The target is a type II toxin-antitoxin system VapC family toxin from Opitutae.

Target sequence: MIAFDTNHLLRHVLDDDTKQCAHVHSLIESAESADEQIHLLDLVLMETCWVLQSGMDFDREGWCHVLDNLLQDPVFSFDDSGRLWKALDRYRKGKADFDDYLILGHSESIGAKLETFDKKLKKEL

Starting minibinder: MPAPPIYGLYIYRRRDGTYGIMVKAVEGKKLYLMSLPGLARSRREARELVRRLARMSEEELEEFVADARRRGFDAYLSRPGLEYIRRALRRLA

Predicted starting complex, target first:
Amino acid sequence: MIAFDTNHLLRHVLDDDTKQCAHVHSLIESAESADEQIHLLDLVLMETCWVLQSGMDFDREGWCHVLDNLLQDPVFSFDDSGRLWKALDRYRKGKADFDDYLILGHSESIGAKLETFDKKLKKEL
Amino acid sequence: MPAPPIYGLYIYRRRDGTYGIMVKAVEGKKLYLMSLPGLARSRREARELVRRLARMSEEELEEFVADARRRGFDAYLSRPGLEYIRRALRRLA
Repeated sequence: MIAFDTNHLLRHVLDDDTKQCAHVHSLIESAESADEQIHLLDLVLMETCWVLQSGMDFDREGWCHVLDNLLQDPVFSFDDSGRLWKALDRYRKGKADFDDYLILGHSESIGAKLETFDKKLKKEL
Repeated sequence: MPAPPIYGLYIYRRRDGTYGIMVKAVEGKKLYLMSLPGLARSRREARELVRRLARMSEEELEEFVADARRRGFDAYLSRPGLEYIRRALRRLA
């Protein structure tokens, strides 16, 4: 099992560099052929979201579709897919940034009550 | 000099056994996307759908996606850059 860093995931999502995308697609094809998975860390997902939204003016609905695609593709594994699905649902319905919903989910997983100064997130707690 | 657009097509099997289609175009620093999750029951059906979509006008593509959403699919189509999505389909179908 291998893990993608943010740049590998961005090549997959964007399809924007001929050499690097060919390599990334070959890694995905190899994993599929071997019935193996490629791991996507929460940190990588957070950074990918930030790059798309800050660097490429990508909207909230667009990120929801990208993340849904990744979660639904059996070639990918995740730290906790249930936590990610919940974060995605909260993100669709709420107004805070995606990383806030990941932080919230992590806090819940350890039984911690999240303290936040984010007014948008507070309204949803 | 602006770089030429880059087009992508990704057909993938979903965990529920249906197939999704992602059509992508990158122009400058913008990503344009058409996402059709779960509209196909097989890879063959997904490829046939892509070929149908490649023959559609911009108005027909918009109506196709709107109809899919009315039928309960979580379909998505970027409004800005729709011509780039149509070009991606024609090139990659």

All structures and outcomes described here are computed predictions, not experimental measurements.

The first step makes M22Y in the binder's second strand, where methionine rests against target N69. The mutation hurts predicted binding, and the starting design remains the incumbent. No reliable pose emerges; the rigid ring may not fit where a flexible chain does.

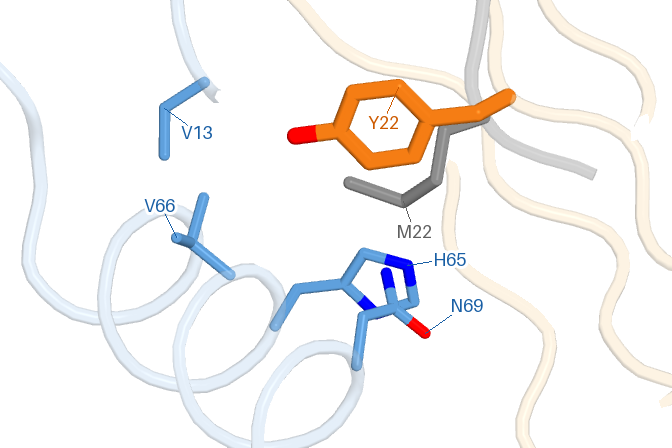
M22Y near target V13, H65, V66 and N69, with the old side chain gray, the new one orange and target residues blue. Throughout, dashed lines are the polar contacts of just the one model drawn; a bond that most other predictions lack is treated as absent in the text.

The next step combines G8R, Y10R, A75V and Y76R. Binder Y10 contacts target H12 and hydrogen-bonds to D73, binder Y76 lies against target E61, G62 and H65, and the other two sites are peripheral. The predicted outcome is a loss of affinity, and the set is dropped. Losing two aromatic contacts is a plausible cause, though no mutation is isolated.

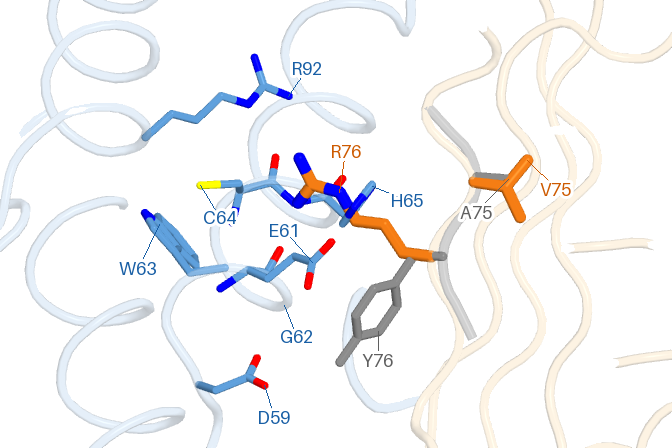
Y76R and A75V, overlaid on the earlier pose, near target D59, E61, G62 and H65.

L31Y changes a third-strand leucine that touches target L14 and F58. In silico, affinity improves greatly, and the variant becomes the incumbent. Y31 keeps both contacts, adds target V13, L52 and M56, and hydrogen-bonds to the V13 backbone. The ring appears to fill a hydrophobic pocket while its hydroxyl finds a polar partner.

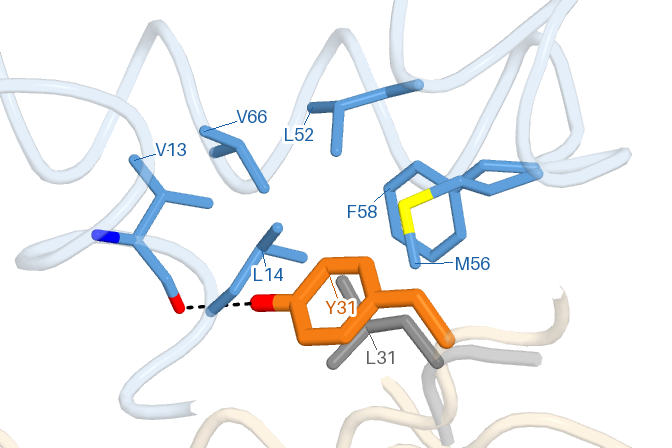
L31Y among target V13, L14, L52, M56 and F58.

L9E and P37W alter strand residues that only graze target D15 and N69, respectively. Modelled binding moves upward, and both are kept. E9 stays peripheral, whereas W37 lies across target helix residues H65, D68 and N69, making it the likelier contributor, although it is not tested alone. Elsewhere, binder Y12 gains a hydrogen bond to the target N69 backbone and binder Y76 reaches target D59, while binder D74 loses its contacts with target H65 and R92.

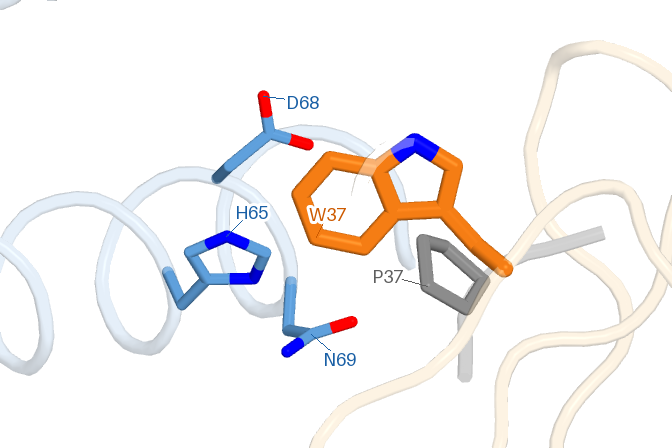
P37W beside target H65, D68 and N69.

Y12F removes the hydroxyl from a first-strand tyrosine that hydrogen-bonds to target N69 and sits against N69 and D73. With it in place, the binder is predicted to outperform the incumbent, and replaces it. F12 retains the packing without the hydrogen bonds, suggesting that they do not repay the cost of stripping water from the hydroxyl.

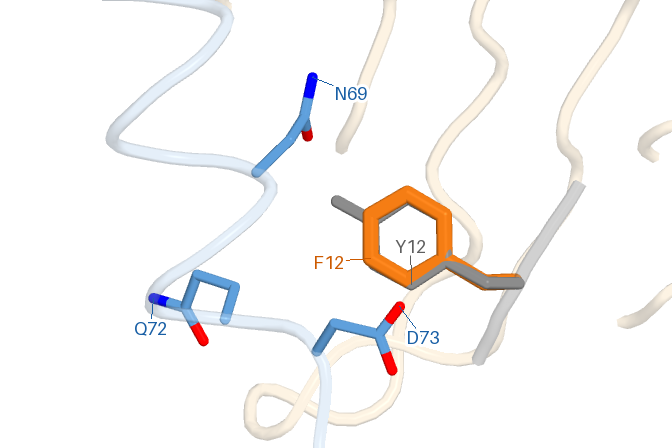
Y12F beside target N69, Q72 and D73.

R15Y and V26D come together. Binder loop residue R15 hydrogen-bonds to the target backbone at L71, Q72, D73 and F76, and binder V26 touches target L14 and D16. The variant likely ranks far below the incumbent and is discarded. Tyrosine probably cannot reproduce arginine's bonding network, and the new aspartate would face a hydrophobic residue and a like charge.

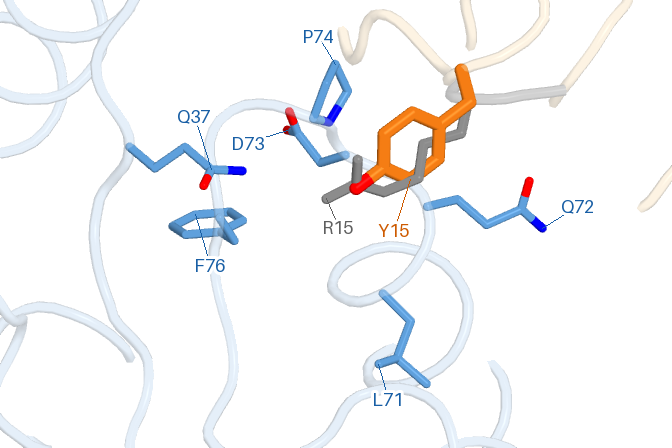
R15Y near target L71, Q72, D73, P74 and F76.

Y31N and S78D replace the pocket tyrosine and a loop serine that skims target F58. The pair severely hurts predicted binding and is not retained. No dependable pose is found, but asparagine seems too small and polar for the pocket.

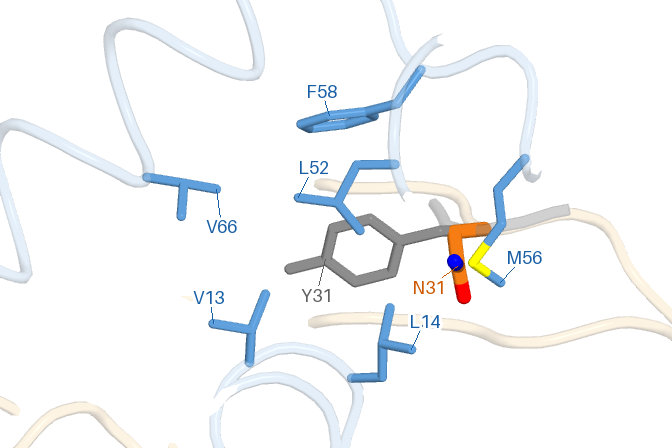
Y31N, overlaid on the earlier pose, among target V13, L14, L52, M56 and F58.

K30P and L33T alter the third strand, where the lysine forms a salt bridge with target D57 and the leucine leans on target F58. The predicted outcome is a large loss of affinity, so the incumbent stands. Proline removes the charge and may distort the strand beside binder Y31, while threonine offers less hydrophobic surface.

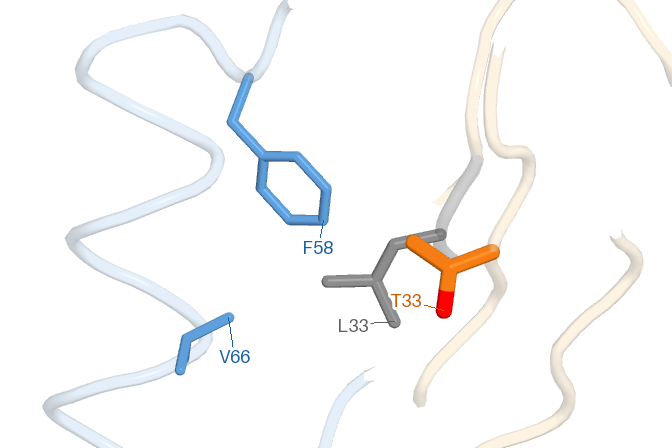
L33T beside target F58 and V66.

The following step makes R15K, V26I, K30R and Y76R. The original residues contact, respectively, the target backbone around Q72, target L14 and D16, target D57, and the target surface from F58 to H65. Computed affinity declines sharply, and none is kept. Y76R, the least conservative mutation and part of an earlier losing set, is a suspect, but the effects cannot be separated.

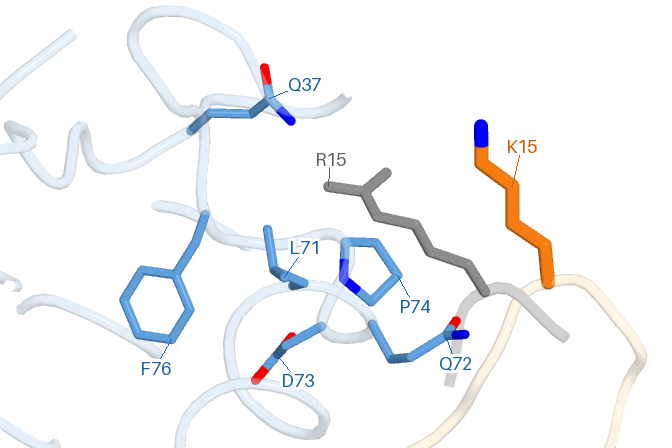
R15K, overlaid on the earlier pose, near target L71, Q72, D73 and F76.

I6T, F73Y, P80K and R87E are made together. Of these sites, only first-strand I6 steadily touches the target, at D16. Modelled binding moves upward, and all four enter the incumbent. T6 keeps that contact and adds a hydrogen bond to the target D15 backbone, while binder K30 now also presses against target D57. A small polar residue may suit this acidic loop, though the other three mutations, still without steady contacts, could act indirectly.

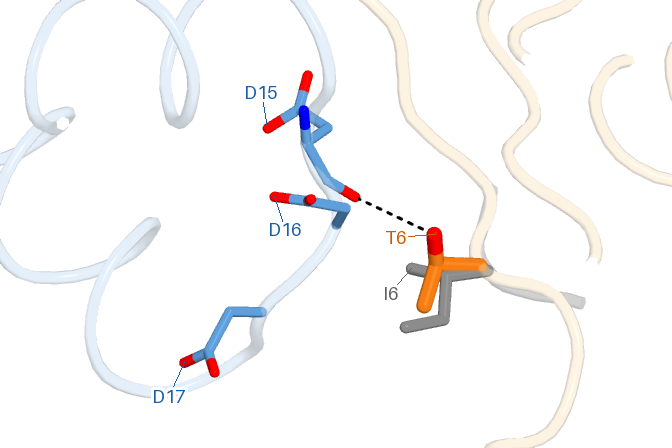
I6T beside target D15, D16 and D17.

E9S, M22L, Y31L and A75V change two peripheral residues, the methionine against target N69 and the pocket tyrosine. The variant is predicted to underperform the incumbent by a wide margin and is rejected. Returning to leucine at position 31 presumably surrenders the earlier gain, although the other mutations may contribute.

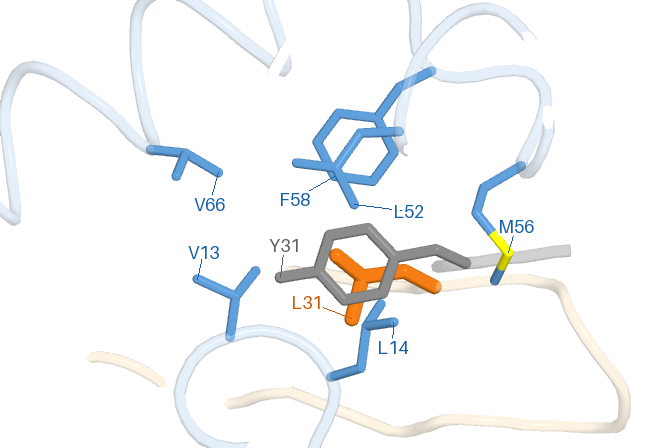
Y31L among target V13, L14, L52, M56 and F58.

D16N neutralizes a binder loop aspartate that only brushes target Q72. The variant likely ranks far below the incumbent and is set aside. It has no reliable pose, and so light a contact does not explain the loss.

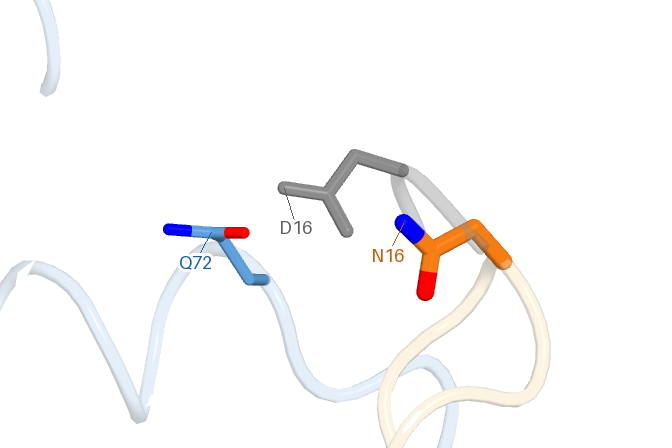
Binder D16N near target Q72.

R15K, now alone, replaces the arginine that bonds to the target backbone at L71, Q72, D73 and F76. It neither clearly helps nor hurts predicted binding, so arginine stays. K15 keeps the bonds to target L71 and Q72 and the packing against Q72 and P74, suggesting that the bonds to D73 and F76 are dispensable. R15K by itself therefore does not account for the loss in the earlier set containing it.

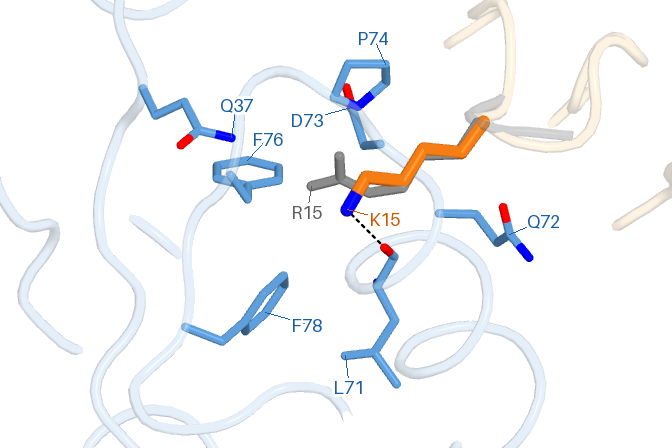
R15K near target L71, Q72, D73, P74 and F76.

D16Q puts a longer amide in place of the binder aspartate at the edge of target Q72. The predicted outcome is a large loss of affinity, and the incumbent is unchanged. With both amides faring poorly, the missing charge may matter more than length.

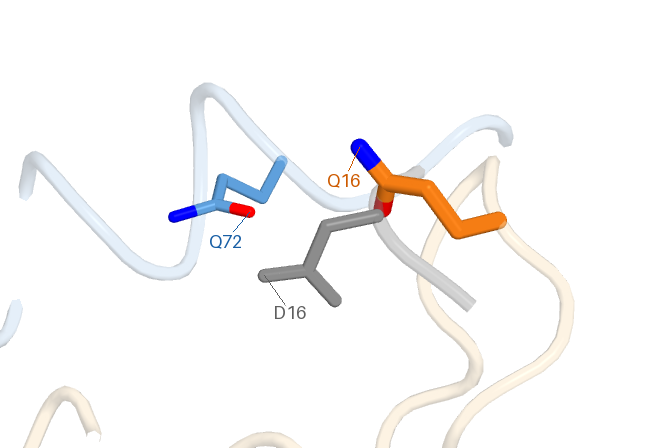
Binder D16Q near target Q72.

R13E and Y31W reverse a first-strand charge that lightly touches target Q72 and P74 and enlarge the pocket residue. In silico, affinity declines steeply, and both are dropped. Tryptophan may be too bulky and lacks the tyrosine hydroxyl, but the charge reversal could also be responsible.

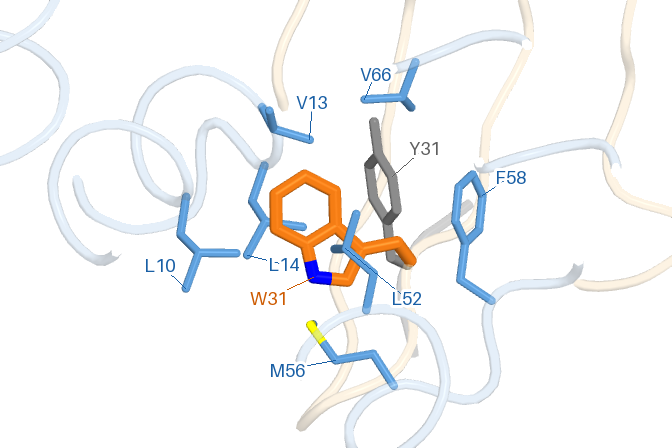
Y31W, overlaid on the earlier pose, among target L10, V13, L14, L52, M56 and F58.

D16S gives the binder a small hydroxyl side chain where aspartate grazes target Q72. Modelled binding moves far downward, and aspartate is retained. All three neutral replacements lack a reliable pose. The carboxylate may stabilize the loop that presents binder R15, although the contacts do not show this.

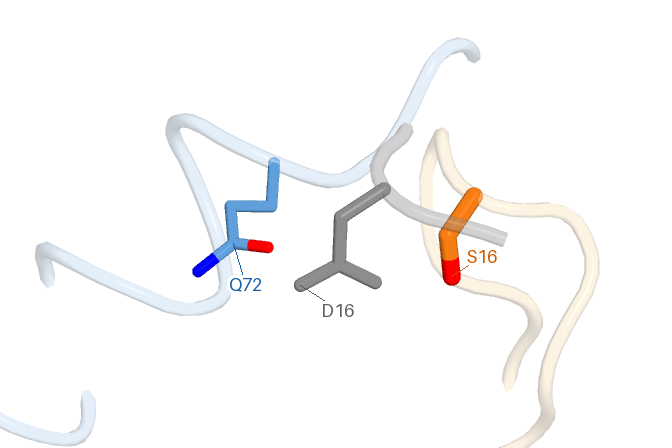
Binder D16S near target Q72.

The best design carries I6T, L9E, Y12F, L31Y, P37W, F73Y, P80K and R87E, and is predicted to bind far better than the starting design.

Final sequence: MPAPPTYGEYIFRRRDGTYGIMVKAVEGKKYYLMSLWGLARSRREARELVRRLARMSEEELEEFVADARRRGYDAYLSRKGLEYIREALRRLA

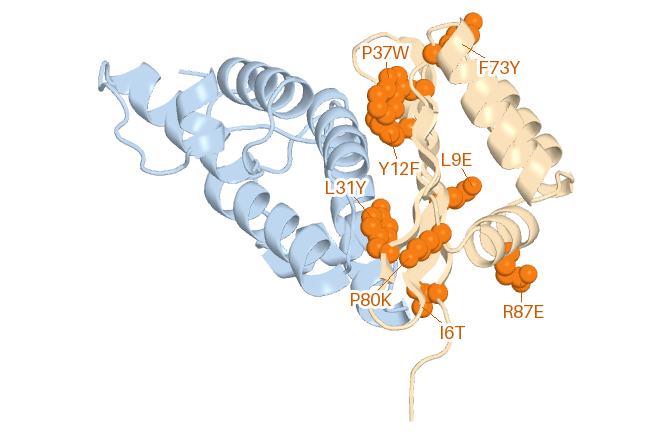
The final complex, with the target pale blue, the binder pale orange and side chains that differ from the start as orange spheres.

The predictions favor a binder whose strands present aromatic side chains to this target. The clearest preferences are tyrosine at position 31, in the pocket formed by target V13, L14, L52, M56 and F58, and phenylalanine over tyrosine at position 12, against target N69 and D73. Tryptophan at 37, on the target helix around H65, and threonine at 6, beside target D15, are supported only as parts of combined steps. In the binder loop by target Q72, position 15 accepts arginine or lysine, while position 16 favors aspartate.

The predictions disfavor neutralizing binder D16 or placing tyrosine at 22. Less directly, the combined steps argue against replacing binder Y31, exchanging Y10 and Y76 for arginine, making V26 or L33 polar, or putting proline at position 30, where lysine pairs with target D57.